A tryptophan sits at one side of this binding site, beside a helical surface lined with phenylalanines and leucines. The target is the zinc finger BED domain-containing protein RICESLEEPER 2-like isoform X1 of melon (Cucumis melo), possibly a single domain of it, and the binder is a three-helix minibinder of 69 residues.

Target sequence: MLNLIVSDALKDLYVSIIRIRNAVKYVRSSPARLQIFKDFAKEDKMSTKNCLRMDVPTRWNSTFTMLDGAIKCQKTFERLEEHDPSYLPKDDIPTTEDWDNAKVFVKFLKTFSERHSFVLRIGFSLNLWMT

Starting binder: SSLEAALQAVAEVYLEQGGDDPDEFFEFVFKLIRFVPERDDDDDDDDDEDEEEEEELERFLRAILRRAR

Here is the predicted structure of the unmutated complex.
């Protein structure tokens, strides 16, 4: 039971990433859908720049960029769902939990990168001077 | 939340094993996330290169689960 908590949390994260990717792909799949998305974002005074970047699933940088961008437009994705009854199949629509999972993951990656990027930068400089 | 705890455990195991590269860590995390769902799939992937990677990921996952106890 307890041994599955970590495994289940990682599975849930993976599913959340897939659902958000599908939402981005849906909006990008036609000019009409893209225009509707832009119109909703404009009403909310949100920029759509970088909200709709697709990832290459085997390249972590592209997936991180996709998630970070999509999160910024979460409200716009949610409005599109409300106004489009033929949106993604129900099981493929990102839930509030899915968006929360994505936010936790993106924040975790940023925090880890900032801490270790600082350490690597200092260590690199020290190695150049000390060798 | 349980996702935060899971991610922290992954980072701690990675650092304990001498990991020190954020880009390597991120790549490993994404491989691990994909690996966990695939453990339930009985697919016929017989690639030897994947077998070595899967064994390494399995050892990491077991170390993470041991810490989560």

All structures here are computed, and each change in binding reflects a model's assessment of the interface rather than a measurement. Every step makes several substitutions in the parent sequence, the best binder so far, and is compared with it. A variant that improves on the parent replaces it.

The first step, F25R/I33Y, comes out behind in the prediction. Both positions lie in the binder's second helix, where Phe25 rests against target Phe108 and Phe112, and Ile33 against target Leu13, Tyr14 and Phe105. The variant cannot be placed reliably, so its contacts are unknown. A charge among aromatic rings or an oversized tyrosine could each be responsible.

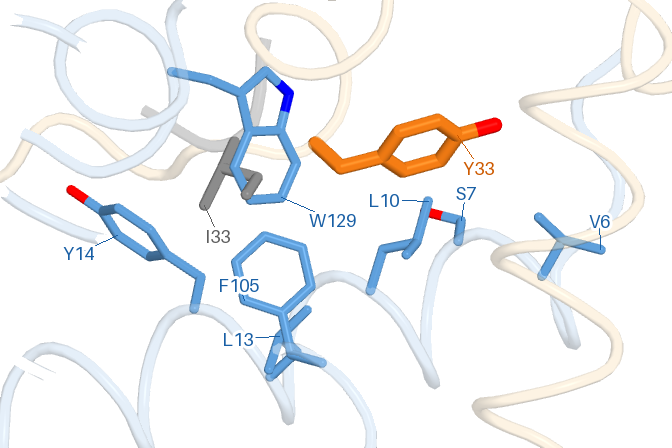
I33Y near target Leu13, Tyr14 and Phe105, with the old side chain gray, the new one orange and target residues blue. Each close-up shows one of several predicted models, with close polar atoms joined by dashes; only those that persist from model to model count as bonds in the text.

L7F/F30Y is predicted to be neutral. In the first helix, binder Phe7 keeps leucine's partners, target Phe105 and Phe108, and adds Leu13, Val104 and Trp129. Binder Tyr30 hydrogen-bonds to target Thr63 and the Pro57 backbone but leaves Phe105 and Leu109. The binder shifts, and its Ala11 and Pro22 lose their contacts, perhaps cancelling the gains. The parent stays.

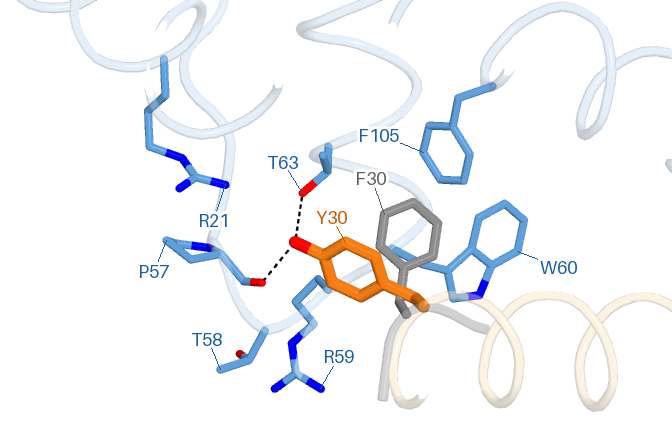
F30Y with target Pro57, Trp60, Thr63 and Phe105.

L3E/L65V gives a poorer predicted binder. Binder Leu3 normally nestles among target Ala9, Leu13, Asn101 and Val104, while Leu65, in the third helix, meets target Asn3 and Val6. No dependable arrangement emerges for the variant. Burying a carboxylate in the largely nonpolar pocket around position 3 is a plausible cost, although the valine may also contribute.

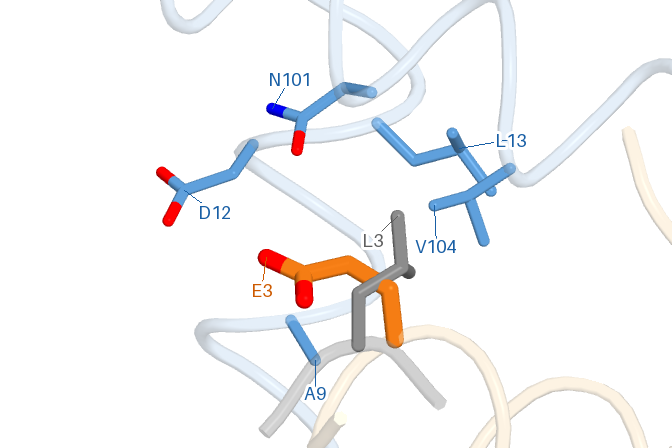
L3E among target Ala9, Leu13, Asn101 and Val104.

The next step, L3F/E4D/A6K, is predicted to be deleterious. In the parent, binder Glu4 leans on target Val104 and binder Ala6 on target Val6. With the binding mode again uncertain, one can only suggest that a ring at position 3 or a long lysine at position 6 crowds this closely fitted end of the helix.

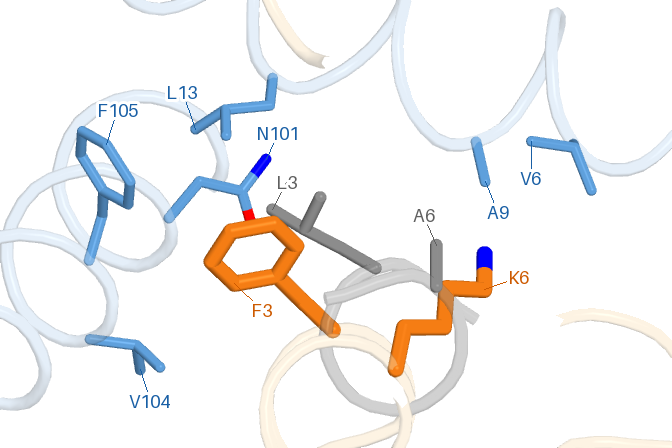
L3F and A6K near target Val6, Ala9, Leu13 and Val104.

With L7R/R69N, the variant falls far behind in the prediction. The binder's terminal Arg69 only grazes target Asn3, whereas Leu7 lies against target Phe105 and Phe108. The model finds no convincing complex. Since phenylalanine was accommodated at position 7, arginine's charge seems a likelier problem than its bulk.

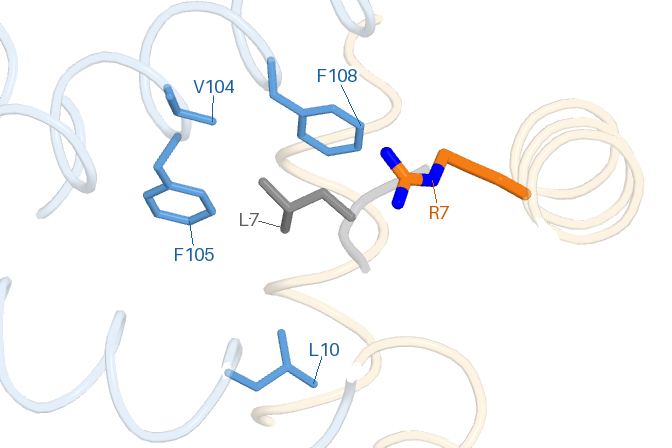
L7R beside target Phe105 and Phe108, with the variant laid onto the parent's pose.

E38A/L65E comes out ahead in the prediction and becomes the parent sequence. Binder position 38 has no lasting target contact with either side chain. Glu65 keeps leucine's contact with target Asn3 and gives up Val6. These contacts do not explain the gain, though glutamate may suit the exposed backbone near the target's N-terminus.

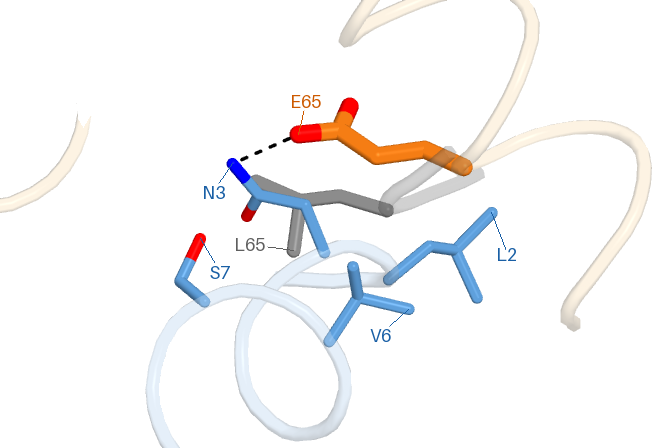
L65E near target Leu2, Asn3, Val6 and Ser7.

S2W/F26W/E65S leaves predicted binding about the same. Binder Trp2 reaches target Ile5, and Ser65 still meets Asn3. Like the phenylalanine before it, binder Trp26 touches target Trp60 and Leu109, but it trades Phe112 and Ser113 for Phe64 and a hydrogen bond to the Leu109 backbone. The larger rings bring no net benefit and are not kept.

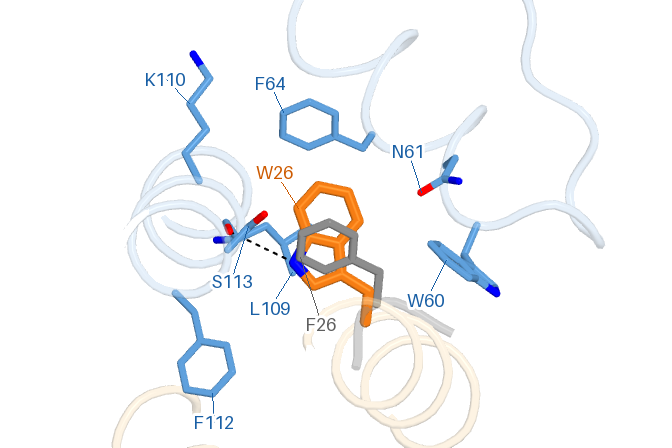
F26W with target Trp60, Phe64, Leu109 and Phe112.

F26L/V29I/P37F, all in the second helix, yields a better predicted binder and is carried forward. Binder Leu26 stays with target Trp60 and Leu109, exchanging Phe112 and Ser113 for Asn61 and Phe105. Ile29 remains on target Phe105, and Phe37 adds target Lys11 to proline's contact with Tyr14. Binder Phe25 also gains target Leu109. Closer hydrophobic fit or removal of a helix-straining proline could account for the result.

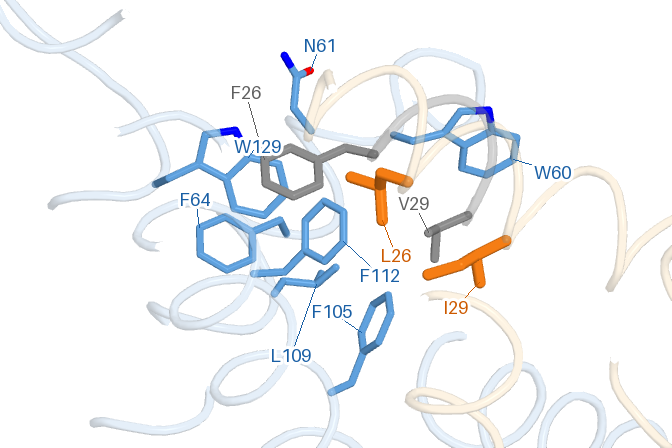
F26L and V29I near target Trp60, Asn61, Phe105 and Leu109.

L3A/D23T/V36I/L61V is predicted to be strongly deleterious. Binder Ala3 scarcely reaches the pocket that leucine filled. Thr23 and Val61 lose already faint contacts, and Ile36 keeps target Lys11 but not Ser7. Binder Glu65 also loses a hydrogen bond it makes in this parent to the target's Ile5 backbone. The emptied pocket is a likely contributor, as it is the clearest loss of nonpolar contact.

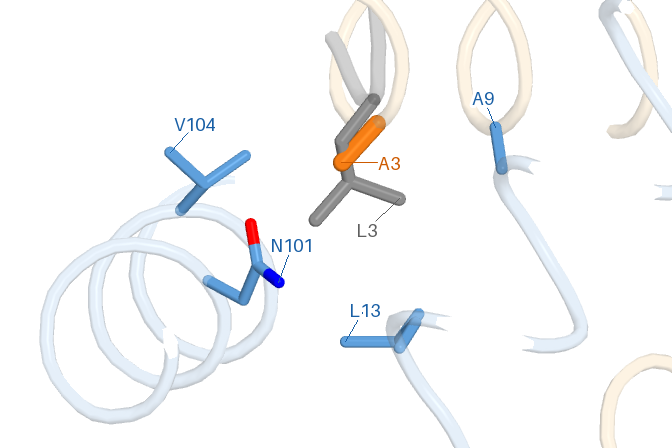
L3A among target Ala9, Leu13, Asn101 and Val104.

D23E/I64A is predicted to be beneficial, and both substitutions are kept. Binder Glu23 has no persistent partner, where aspartate brushed target Asn61. Ala64 still touches target Val6, while binder Leu61 now joins it there and Ala68 meets target Ile5. The smaller side chain may let the third helix settle closer.

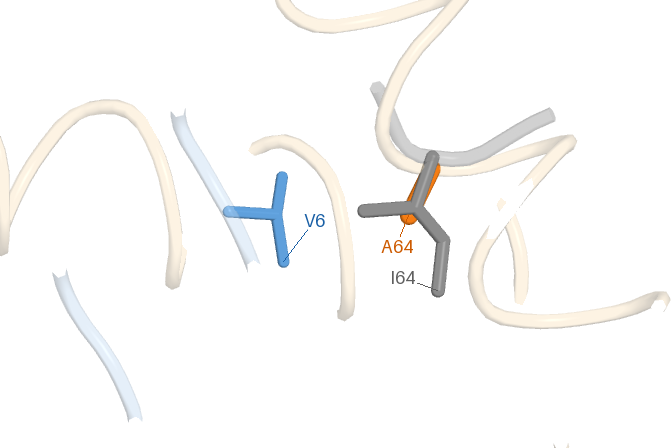
I64A beside target Val6.

Q8Y/L32M/E65R makes a much poorer predicted binder. In the parent, binder Glu65 hydrogen-bonds to the backbone of target Ile5, Val6 and Ser7 and to the Ser7 side chain. A carboxylate suits the free amide groups at the start of a helix, which arginine cannot cap in the same way. The binder shifts, leaving Arg65 in a salt bridge with target Asp92 but near the like-charged Arg19. Binder Tyr8 leans on target Phe108, and Met32 moves from target Leu10 to Leu2. The lost cap probably outweighs the new contacts.

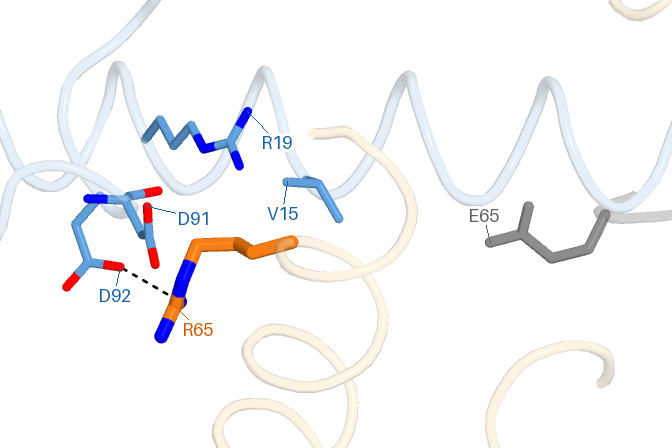
E65R near target Arg19, Asp91 and Asp92, with the old binder laid onto the new pose.

Q8S/D20T is neutral in the prediction, so the parent is unchanged. Binder position 8 only skims target Phe108 before and after, and the same holds for loop position 20 and target His116. Little changes at these margins of the interface.

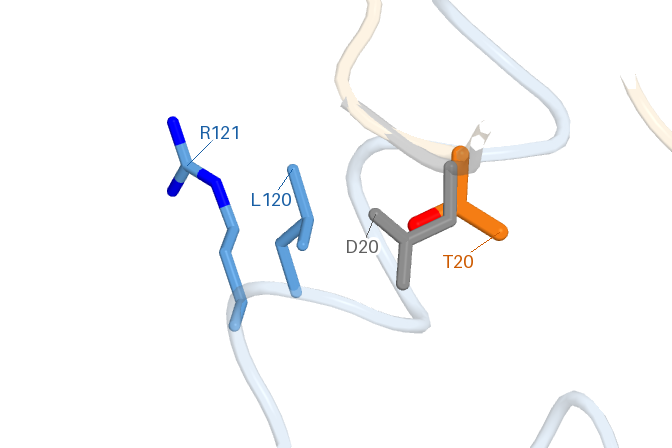
D20T near target Leu120 and Arg121.

L7V/I33V/L61Q/A68M comes out far behind in the prediction. Binder Val7 and Val33 both fall short of target Phase-facing depth, losing Phe105. Gln61 leaves target Val6, although Met68 picks it up, and binder Glu65 loses its hydrogen bond to the Ser7 side chain. Thinner coverage of Phe105 and a polar residue at position 61 are both candidate causes.

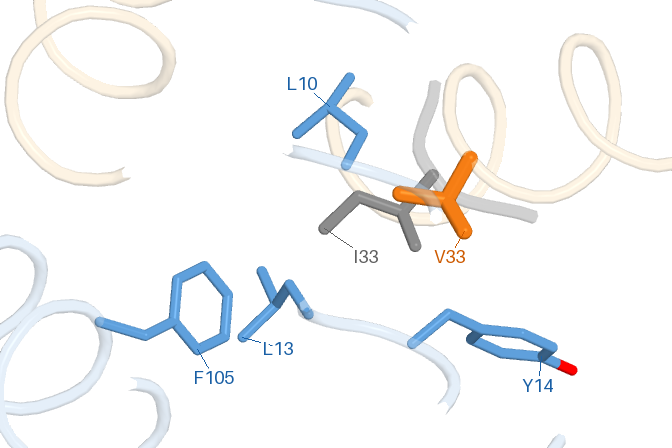
I33V with target Leu10, Leu13, Tyr14 and Phe105.

L26S/L32M makes no appreciable difference to predicted binding and is set aside. Binder Ser26 touches target Trp60 instead of Asn61 and Leu109, and Met32 has looser contact with target Leu10. Binder Ile33 gains target Leu13, which may compensate. Position 26 appears not to require a large hydrophobic side chain.

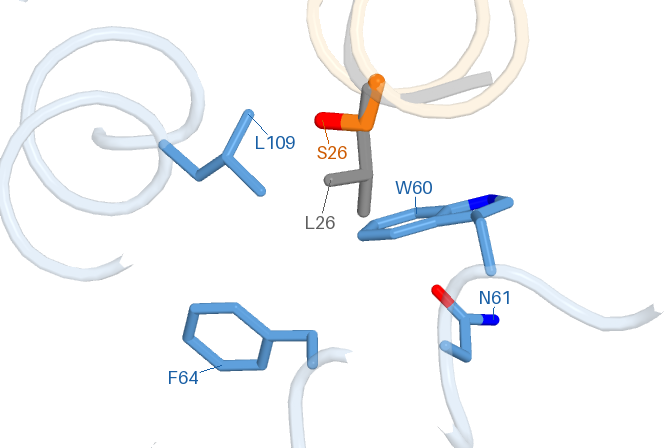
L26S near target Trp60, Asn61, Phe64 and Leu109.

A5R/D20T/F37A/D50S comes out ahead in the prediction and supplies the new parent sequence. Binder Thr20 now rests on target Leu120, Ala37 preserves the contact with target Tyr14, Arg5 just reaches target Ile5, and Ser50 stays clear of the interface. Threonine's methyl group suits a leucine neighbour, but D20T gave no gain alongside Q8S, so it cannot be credited alone.

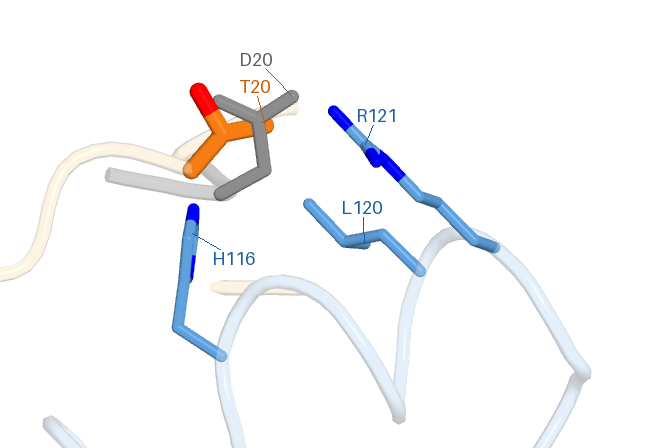
D20T with target His116, Leu120 and Arg121.

L3Q/R39L/E65K/R69K is predicted to be highly deleterious. Binder Gln3 hydrogen-bonds to the backbone of target Ala9 but abandons Leu13 and Val104. Lys65 keeps a hydrogen bond to target Ser7 while losing those to the backbone, and binder Leu61, Ala64 and Ala68 come away from target Val6 and Ile5. Leu39 and Lys69 make no stable contact. Disturbing both the leucine pocket and the helix cap probably explains the drop.

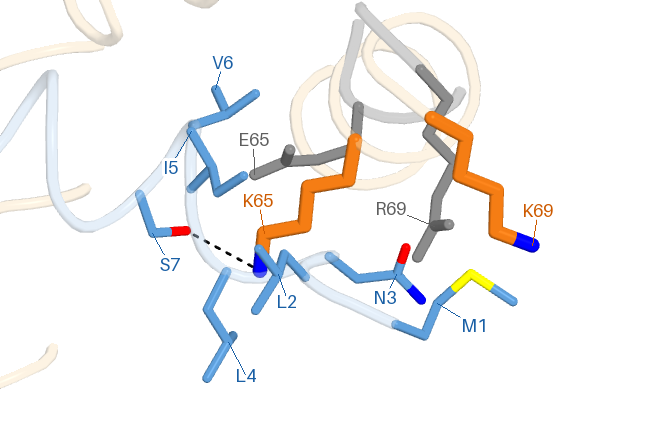
E65K and R69K beside target Met1 through Ser7.

I33V/R69Q is predicted to be neutral and is not adopted. Binder Val33 retains target Leu10 and Tyr14 but loses Phe105, while Gln69 touches target Leu2 and hydrogen-bonds to the Asn3 backbone. This suggests that the earlier large loss involving I33V depended on its companion substitutions.

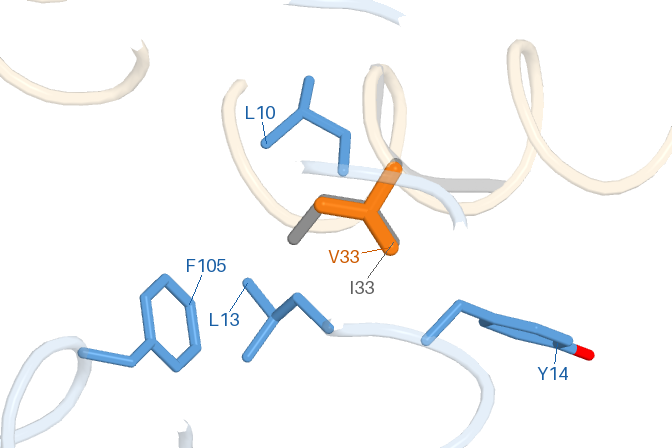
I33V near target Leu10, Tyr14 and Phe105.

The best design carries A5R/D20T/D23E/F26L/V29I/P37A/E38A/D50S/I64A/L65E. It is a far better predicted binder than the starting sequence, and its interface is modelled with confidence.

Final binder: SSLERALQAVAEVYLEQGGTDPEEFLEFIFKLIRFVAARDDDDDDDDDESEEEEEELERFLRAAERRAR

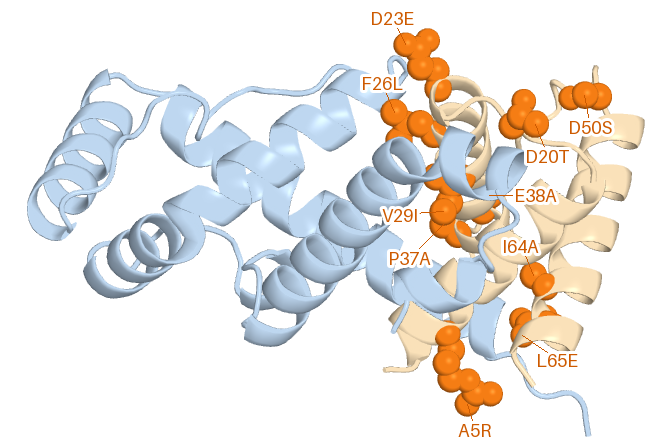
The final complex, with the target pale blue, the binder pale orange and side chains that differ from the start as orange spheres.

The predictions favor a binder that covers target Phe105, Phe108, Leu109 and Phe112 with hydrophobic side chains, here Leu7, Phe25, Ile29, Phe30 and Ile33, with Phe30 also reaching target Trp60. They favor leucine at binder position 3, since every variant with a smaller, aromatic or polar replacement fares worse, though always alongside other substitutions. At the target's N-terminal helix, they favor Glu65 as a cap, with Leu61 and small residues at positions 64 and 68 against target Val6 and Ile5. Serine at position 65 is tolerated in an earlier parent, and positions 26 and 37 accept both large and small side chains.

The changes to avoid, by the same predictions, are positive charge at binder position 65, charged residues against the target's phenylalanines, and shortening several core side chains together. Extra aromatic bulk or a new hydrogen bond offers little when it displaces contacts already in place.